Researcher: The target is a bacterial flavodoxin family protein.

Target sequence: MTERKFLTVFFSWGGNTRKAAGLIAETTGGDMFELRPEKAYSKIYPICAAQAKKERDKDARPPFSGGIADISQYTDIVLGYPAWWYTCPMIVLRFLEQYDLTGKNVYLFNTHGGSGAVGTDDIKKLCRGNVHKSIDGNHLTETYVREWLEL

Starting binder: MSIKEIEAFIDLLKDLVDDYDEDELVNLIKKAVKNPNARKEMKEAMKEMEKEGPLDDPDDDAIEDFFEKLK

Backbone model:
Amino acid sequence: MTERKFLTVFFSWGGNTRKAAGLIAETTGGDMFELRPEKAYSKIYPICAAQAKKERDKDARPPFSGGIADISQYTDIVLGYPAWWYTCPMIVLRFLEQYDLTGKNVYLFNTHGGSGAVGTDDIKKLCRGNVHKSIDGNHLTETYVREWLEL
Amino acid sequence: MSIKEIEAFIDLLKDLVDDYDEDELVNLIKKAVKNPNARKEMKEAMKEMEKEGPLDDPDDDAIEDFFEKLK
């Protein structure tokens, strides 16, 4: 029997997604990998929103720094992101193109101010892993995470 | 100012983000929205837009910080 090993991959602009990712990684005892764009987004709201909209409209794949040396060690991937322009940020799609998740369970969460779950269709088009039910990343508890991830 | 008007404004900024640095963009916005009452309305619309707007993971004070830069 192979034990489950979790990697929480996430992108966060303002920190809400990072906070949720931290709770998940703590609950699973897993590792974390933050997608850090090579070119930082502006911290100024409308400028960042414009940068994000340009990326989405051009179907861009902005690169991120660093990488995951041995993704094969993980059986389960948690992929977290904020809701940007009614979908996931394009850097998340870049990750899905760079890493082959075939054979892995993939769980999605997104943080949002009220938009609900977004980006699942775009992710499923690129992800070769087994994508499970996504959840709202706002106001997570350890109990919710354990139930969601079948721990 | 409505959420639709904020999105149109951001759509205009979209064409400028690669040609101008951040300080230049802030100055352009400052010139475009000079009226203090218009700035107040824009701020309130952006806070409303945050609930279902284009970026749902802002820094805790991102909208406040932006309007401080316009002063």
């Amino acid at each position: 029997m192979t034990e489950r090993k979790f990697l929480t991959v996430f992108f966060s602009w303002g920190g809400n997604t990072r906070k949720a990712a931290g709770l998940i990684a703590e609950t699973t005892g897993g590792d974390m990998f933050e997608l850090r764009p090579e070119k930082a987004y502006s911290k100024i709201y409308p400028i960042c929103a414009a940068q994000a909209k340009k990326e989405r409209d051009k179907d861009a794949r902005p690169p991120f720094s660093g990488g995951i040396a041995d993704i094969s060690q993980y059986t389960d991937i948690v992929l977290g992101y904020p809701a940007w322009w009614y979908t996931c940020p394009m850097i998340v799609l870049r990750f899905l193109e760079q890493y082959d998740l075939t054979g892995k369970n993939v769980y999605l969460f997104n943080t949002h101010g009220g938009s609900g779950a977004v980006g699942t269709d775009d992710i499923k088009k690129l992800c070769r892993g087994n994508v499970h039910k996504s959840i709202d990343g706002n106001h997570l508890t350890e109990t919710y995470v354990r139930e969601w991830l079948e721990l | 100012m409505s959420i639709k008007e904020i999105e149109a404004f951001i759509d205009l900024l979209k064409d400028l983000v690669d040609d101008y640095d951040e300080d230049e963009l802030v100055n352009l916005i400052k010139k475009a929205v000079k009226n203090p009452n218009a700035r107040k309305e824009m701020k309130e619309a952006m806070k409303e837009m945050e609930k279902e707007g284009p970026l749902d993971d802002p820094d805790d004070d991102a909208i406040e910080d932006f309007f401080e830069k316009l002063k």

Modeller: All structures and binding changes here are computed predictions, unconfirmed by measurement.

Researcher: The starting binder is our template, the design to beat. What comes of mutating its Glu7 to Leu, Lys14 to Arg and Glu22 to Lys?

Modeller: Predicted affinity decreases sharply, and the binder cannot be placed reliably. In the template, Glu7 hydrogen-bonds to target Tyr86, Lys14 pairs with target Asp57, and Glu22 bonds to target Ser42. Which mutation matters is unclear.

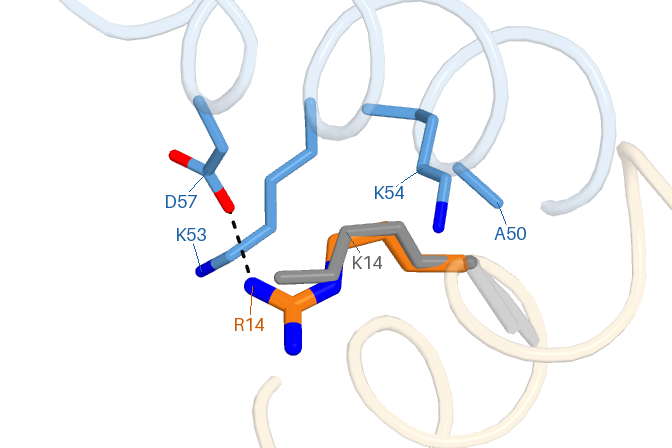
Lys14 to Arg near target Lys53, Lys54 and Asp57, with the old side chain gray, the new orange and target residues blue. Here and below, any dashes link polar atoms that lie close in one sampled model; the text goes by what most predictions agree on, which may be fewer bonds.

Researcher: What about Glu22 to Leu, Met46 to Tyr and Leu55 to Ile?

Modeller: That is predicted to be very damaging, with no dependable complex to inspect. Leucine cannot make Glu22's side-chain hydrogen bond. Reshaping Met46 against target Pro46, or loop residue Leu55 among target Trp13, Tyr45 and Trp84, might also hurt.

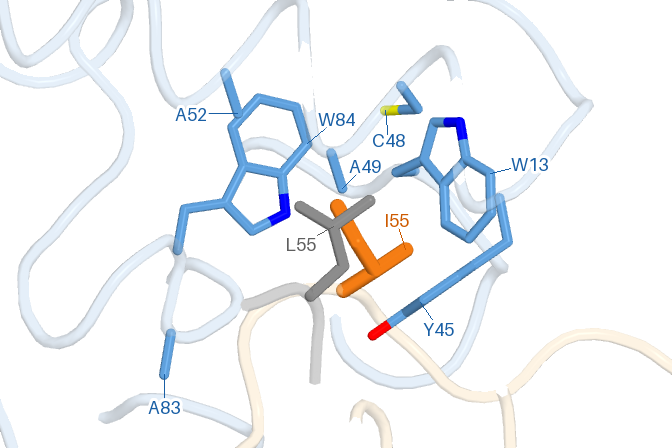
Leu55 to Ile among target Trp13, Tyr45 and Trp84.

Researcher: And Met49 to Arg, Glu52 to Met and Asp57 to Lys?

Modeller: This variant is expected to be a much weaker binder, of uncertain placement. Binder Asp57 originally hydrogen-bonds to target Thr17 and the backbone of Trp13 and Gly14, a site that probably suits a carboxylate better than lysine. Arginine also adds charge where Met49 meets target Tyr45.

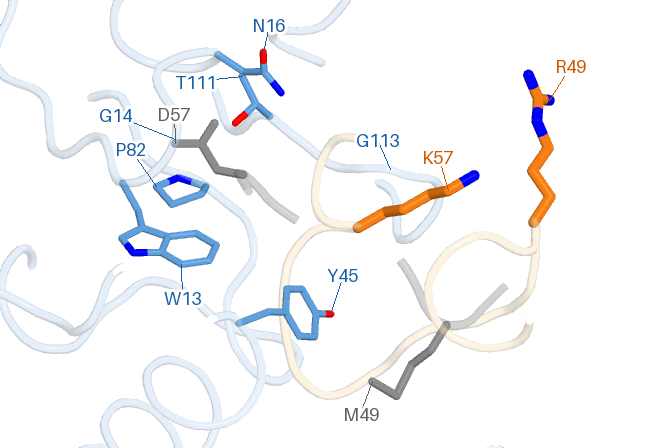
Asp57 to Lys and Met49 to Arg, overlaid on the template's pose, near target Trp13, Gly14 and Tyr45.

Researcher: How do Lys14 to Arg, Leu55 to Glu and Phe66 to Ile fare?

Modeller: They are predicted to weaken binding greatly, and the binder shifts. Arg14 keeps the salt bridge to target Asp57 but approaches the target's positive Lys53. Glu55 gives up leucine's hydrophobic packing, while Ile66 holds target Ile44 but loses Pro46. Repulsion and lost packing may both contribute.

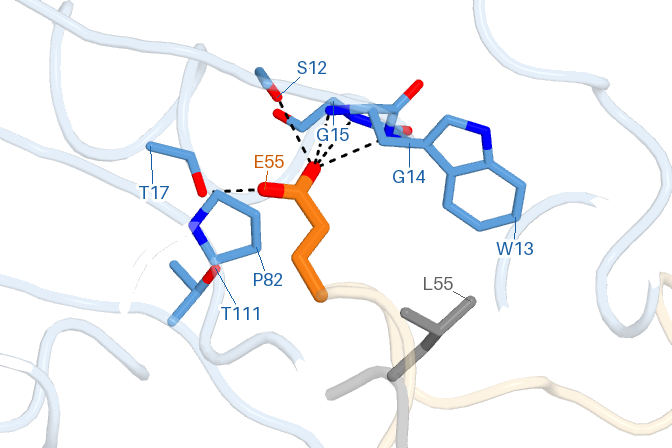
Leu55 to Glu near target Ser12, Trp13 and Thr17, with the old binder overlaid on the new pose.

Researcher: What happens with Glu7 to Leu, Leu55 to Pro and Pro58 to Asp?

Modeller: Predicted affinity increases, and this becomes the template. Leu7 loses the bond to target Tyr86 but offers Trp85 a nonpolar partner. Pro55 lies against target Pro82 and His112, away from leucine's aromatic neighbours, and Asp58 only grazes target Gly14, where proline met Trp13 and Tyr45. Binder Ile10, Met46 and Met49 gain contacts with target Pro46, Tyr45 and Trp85, respectively. That packing may outweigh lost backbone bonds, though no mutation can be credited alone.

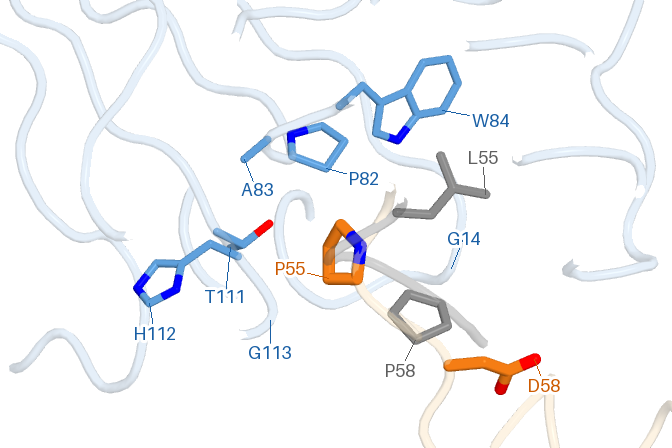
Leu55 to Pro and Pro58 to Asp near target Gly14, Pro82 and His112.

Researcher: From there, what about Ile10 to Val, Lys14 to Val and Met46 to Ile?

Modeller: Binding is predicted to weaken greatly. The shorter Val10 no longer reaches target Pro46 or Ala49, Ile46 also loses target Pro46, and Val14 cannot pair with target Asp57. Both packing and charge pairing appear to suffer.

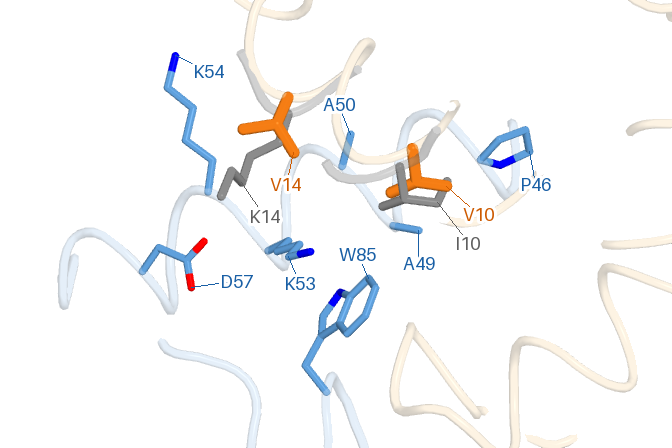
Ile10 to Val and Lys14 to Val near target Pro46, Ala49 and Asp57.

Researcher: And Ile6 to Leu, Asp58 to Tyr and Ala62 to Met?

Modeller: The combination is predicted to be very damaging. Position 6 stays off the interface, Tyr58 reaches target Trp13 and Tyr45, and Met62 adds target Lys43. However, binder Ile10 and Met46 lose target Pro46, so the added bulk may disturb existing packing.

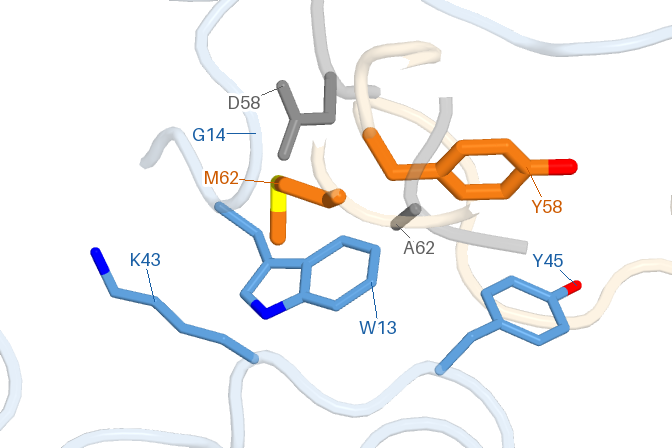
Ala62 to Met and Asp58 to Tyr beside target Trp13, Lys43 and Tyr45.

Researcher: What do Asp18 to Gln, Glu22 to Asn and Asp56 to Thr do?

Modeller: Predicted affinity decreases steeply, leaving no trustworthy arrangement. Each removes a negative charge. Asp56 only brushes the target, so Asp18's salt bridge to target Lys54 and Glu22's bond to target Ser42 seem the likelier losses.

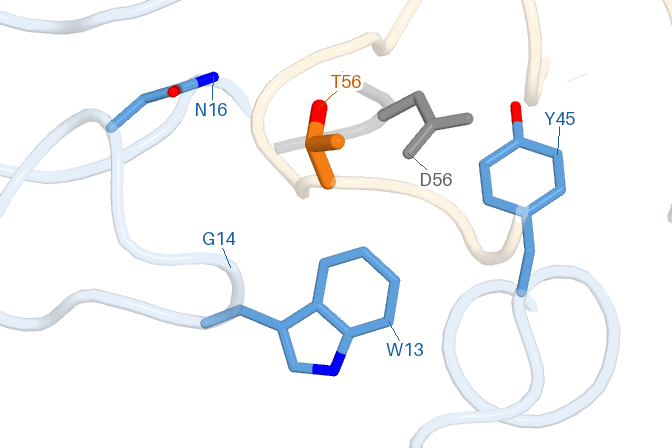
Asp56 to Thr near target Asn16 and Tyr45.

Researcher: How about Leu13 to Arg, Pro54 to Leu and Asp57 to Tyr?

Modeller: A much weaker binder is expected, with its position unresolved. Arginine brings charge to Leu13's nonpolar contact with target Pro46. Larger side chains might also fit poorly where Pro54 meets target Trp84 and Trp85, and where binder Asp57 bonds to target Gly14.

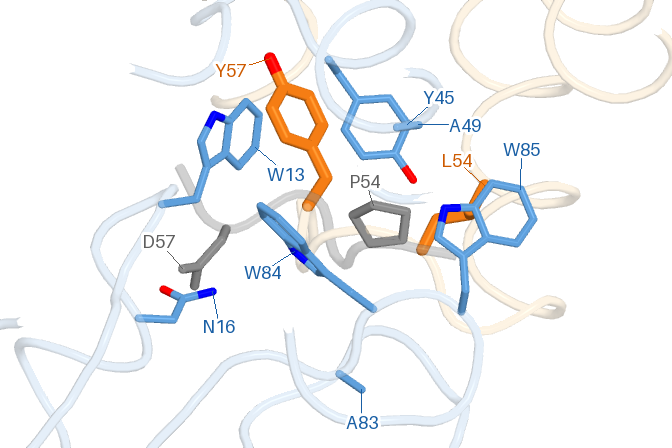
Pro54 to Leu and Asp57 to Tyr near target Asn16, Trp84 and Trp85.

Researcher: And Ile10 to Leu, Glu52 to Tyr and Asp57 to Glu?

Modeller: These are predicted to weaken binding substantially. Leu10 loses target Pro46 and Ala50. Tyr52 keeps its backbone bonds but stops resting against target Trp85, and Glu57 loses the hydrogen bond to target Gly14. Even conservative changes in branching or length may matter.

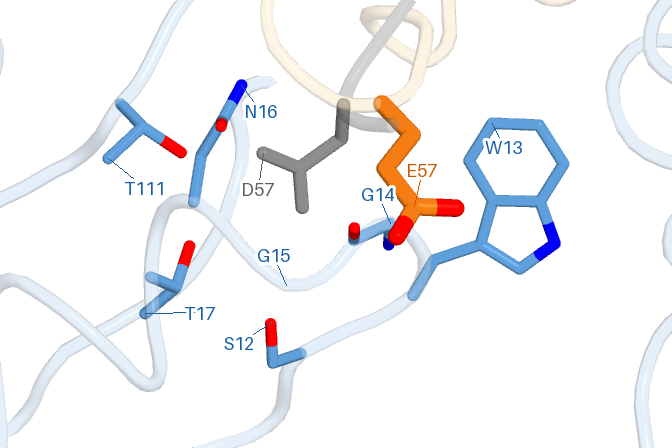
Asp57 to Glu beside target Ser12 through Thr17.

Researcher: What of Glu22 to Lys, Met46 to Tyr and Lys51 to Ile?

Modeller: They are predicted to be highly damaging, and no credible complex emerges. Possible causes include reversed charge beside target Ser42, a bulky ring against target Tyr45 and Pro46, and branching where Lys51 meets target Gly114 and Ser115.

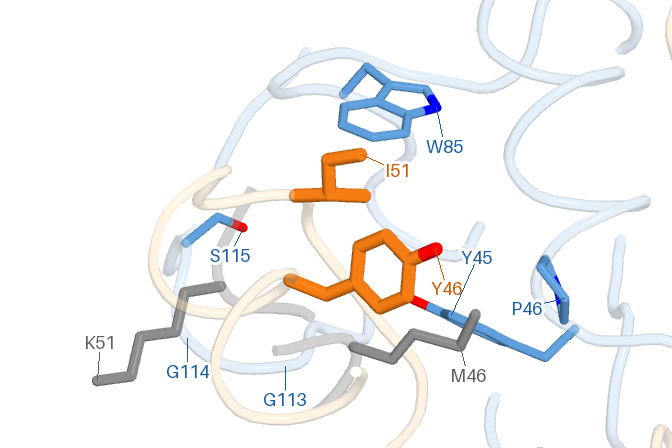
Lys51 to Ile and Met46 to Tyr, overlaid on the template's pose, near target Tyr45, Pro46 and Gly114.

Researcher: Suppose we change Leu13 to Ile, Leu25 to Val and Ala62 to Tyr?

Modeller: Predicted affinity decreases greatly. Ile13 trades target Pro46 for Ile47 and Ala50, Val25 retains target Ile47, and Tyr62 adds target Tyr45 to its Trp13 contact. Losing Pro46 may matter, but the contacts hardly explain so large a drop.

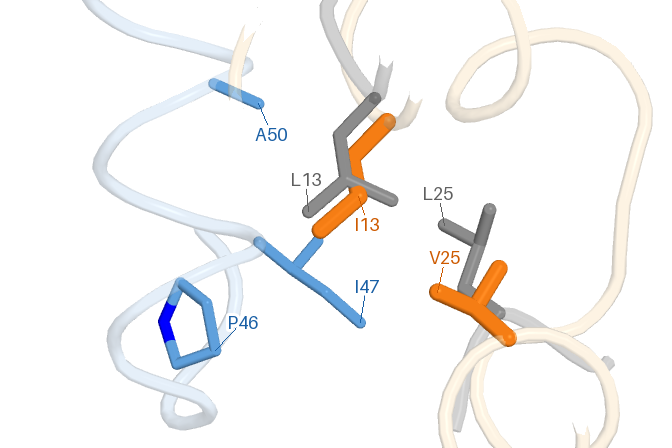
Leu13 to Ile and Leu25 to Val against target Pro46, Ile47 and Ala50.

Researcher: What about Ile10 to Glu, Leu25 to Ala and Glu52 to Lys?

Modeller: This variant is expected to bind far more weakly. Glu10 keeps target Trp85 but loses Pro46, Ala49 and Ala50, a nonpolar patch ill suited to charge. Ala25 scarcely reaches target Ile47. Lys52 preserves its contacts, so lost hydrophobic packing is the likelier cause, along with binder Asp11's broken salt bridge to target Lys53.

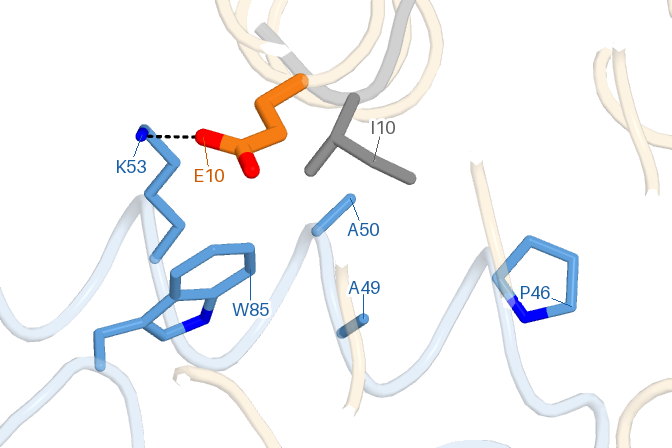
Ile10 to Glu among target Pro46, Ala49, Ala50 and Trp85.

Researcher: And Lys14 to Glu, Asp19 to Ser and Ala62 to Met?

Modeller: A large decrease in affinity is predicted. Glu14 pairs with target Lys53 but faces the negative target Asp57, lysine's former partner. That repulsion is a plausible cause, since Ser19 stays off the interface and Met62 retains target Trp13.

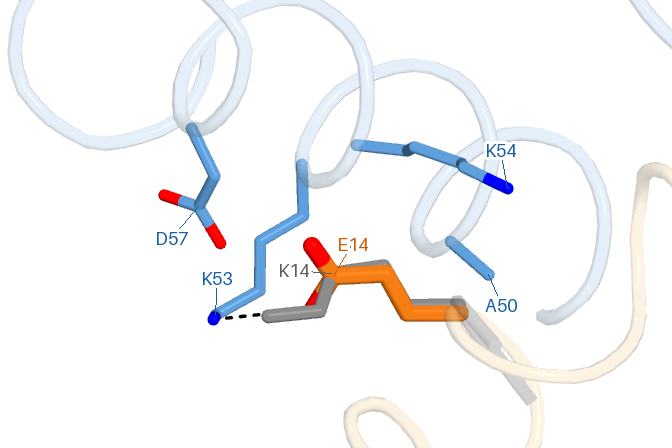
Lys14 to Glu beside target Lys53, Lys54 and Asp57.

Researcher: How do Lys14 to Asn, Glu22 to Asp and Gly53 to Pro compare?

Modeller: They are predicted to weaken binding severely, with no reliable docking. Asn14 lacks the charge to pair with target Asp57, Asp22 may fall short of target Ser42, and proline restricts the binder's loop near target Trp85.

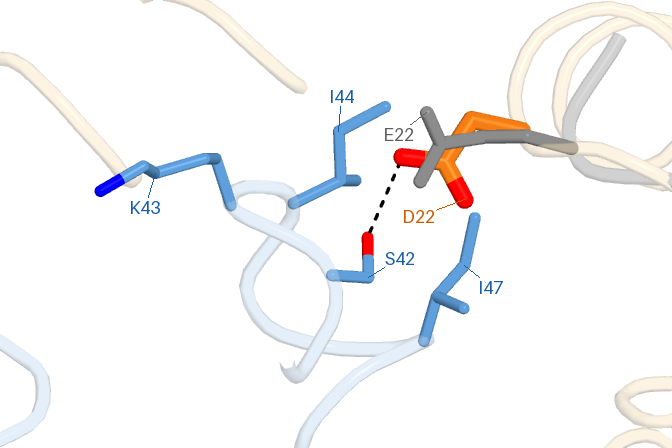
Glu22 to Asp near target Ser42 and Ile44.

Researcher: What follows from Ile10 to Val, Pro54 to Gly and Pro55 to Val?

Modeller: These are predicted to be tolerated, with binding about unchanged, so the template stays. Val10 again loses target Pro46 and Ala49. Val55 takes over Pro54's contacts with target Tyr45, Ala49, Trp84 and Trp85, while Gly53 and Gly54 replace Glu52 in bonding to target Trp85's backbone. The loop seems to compensate by rearranging.

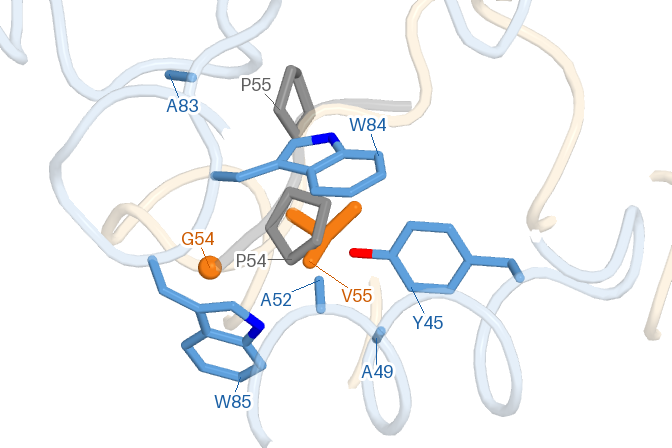
Pro55 to Val and Pro54 to Gly near target Tyr45, Trp84 and Trp85, with the old binder overlaid on the new pose.

Researcher: And Glu52 to Gln, Pro54 to Gly and Asp56 to Ala?

Modeller: Together they are predicted to strengthen binding, and this becomes the template. Gln52 keeps a backbone bond to target Tyr86, and Gly53 now bonds to the backbone of target Trp85 and Tyr86. Gly54 makes little contact, but Pro55 fills Pro54's former place. Whereas Asp56 hardly engaged, Ala56 meets target His112 and bonds backbone to backbone with target Ala83. Binder Asp58 now nestles in the target's Ser12 to Thr17 stretch, whose backbone amides and hydroxyls suit a carboxylate. Added flexibility and smaller side chains may let the loop settle this way.

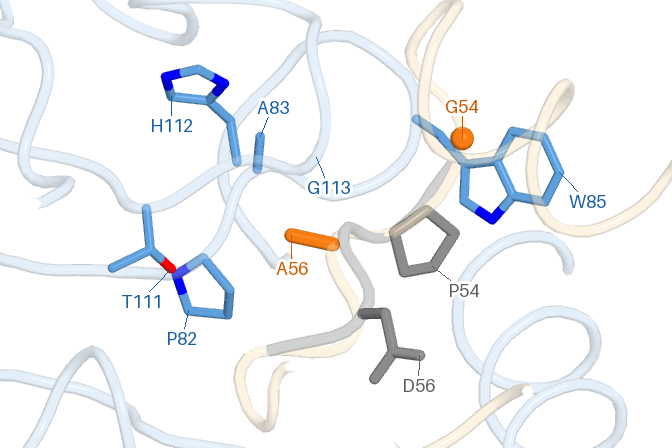
Pro54 to Gly and Asp56 to Ala near target Ala83, Trp85 and His112, with the old binder overlaid on the new pose.

Researcher: From that template, what about Leu12 to Lys, Tyr20 to Leu and Met46 to Ile?

Modeller: Predicted affinity decreases. Positions 12 and 20 have no stable target contact before or after. Ile46 keeps target Tyr45 but loses Pro46, and binder Asp58 loses its bond to target Ser12. Methionine's reach may matter, though effects within the binder remain possible.

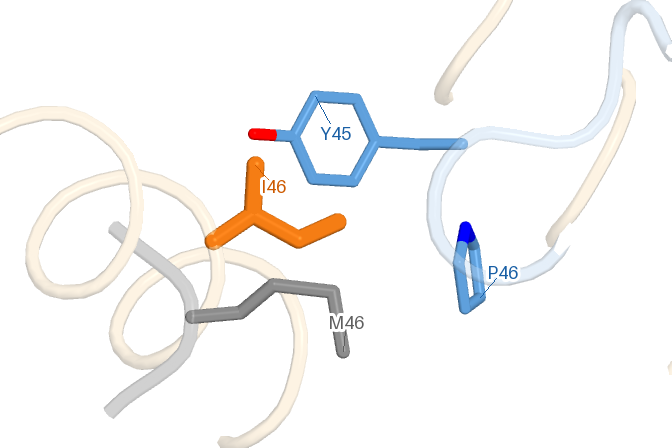
Met46 to Ile beside target Tyr45 and Pro46.

Researcher: And Phe9 to Leu, Met46 to Ile and Asp59 to Thr?

Modeller: This is expected to be a weaker binder. Position 9 stays off the interface, and Thr59 loses aspartate's contact with target Gly14. Binder Ile46, Ile10 and Ile29 all lose target Pro46, again implicating that patch without isolating a mutation.

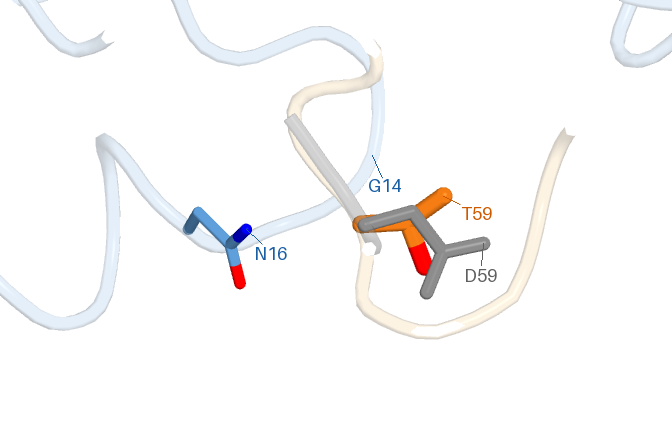
Asp59 to Thr near target Gly14 and Asn16.

Researcher: Which design is best overall?

Modeller: The template carrying Glu7 to Leu, Glu52 to Gln, Pro54 to Gly, Leu55 to Pro, Asp56 to Ala and Pro58 to Asp. It is expected to bind far more strongly than the start, and its interface is modelled with confidence.

Its sequence: MSIKEILAFIDLLKDLVDDYDEDELVNLIKKAVKNPNARKEMKEAMKEMEKQGGPADDDDDAIEDFFEKLK

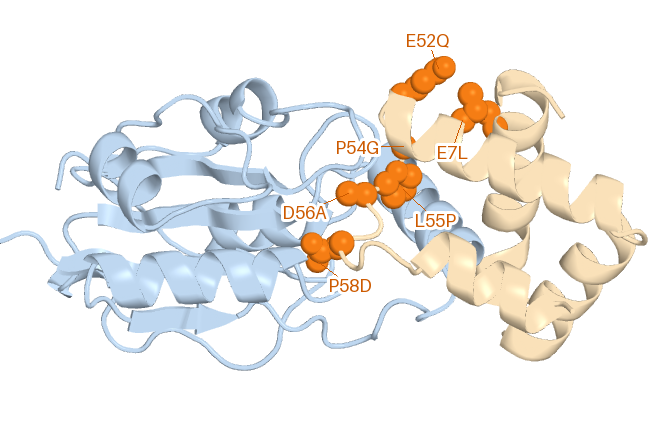
The final complex, with the target pale blue, the binder pale orange and side chains differing from the start as orange spheres.

Researcher: What does this target want from a binder?

Modeller: The predictions favor close hydrophobic cover of target Ile44 through Ala50, especially Pro46, and of Trp85. Binder Leu7, Ile10, Leu13, Leu25, Ile29, Met46, Met49, Ile63 and Phe66 supply it. Around that patch they favor matched polar partners: binder Lys14 with target Asp57, binder Asp11 and Asp18 with target Lys53 and Lys54, and binder Glu22 with target Ser42.

In the binder's loop, they favor small residues at 53, 54 and 56, allowing backbone bonds to target Ala83, Trp85 and Tyr86. A compact nonpolar residue at 55 fits against target Tyr45 and Trp84, and aspartate at 58 accepts hydrogen bonds from target Ser12 through Thr17.

The cautions are inferences, because mutations come in groups. The predictions disfavor charge at binder positions 10 and 13, isoleucine or tyrosine at 46, smaller residues at 25, bulk at 62, and replacing binder Lys14, Glu22 or Asp57. Every variant that replaces Glu22 lacks a reliably modelled complex.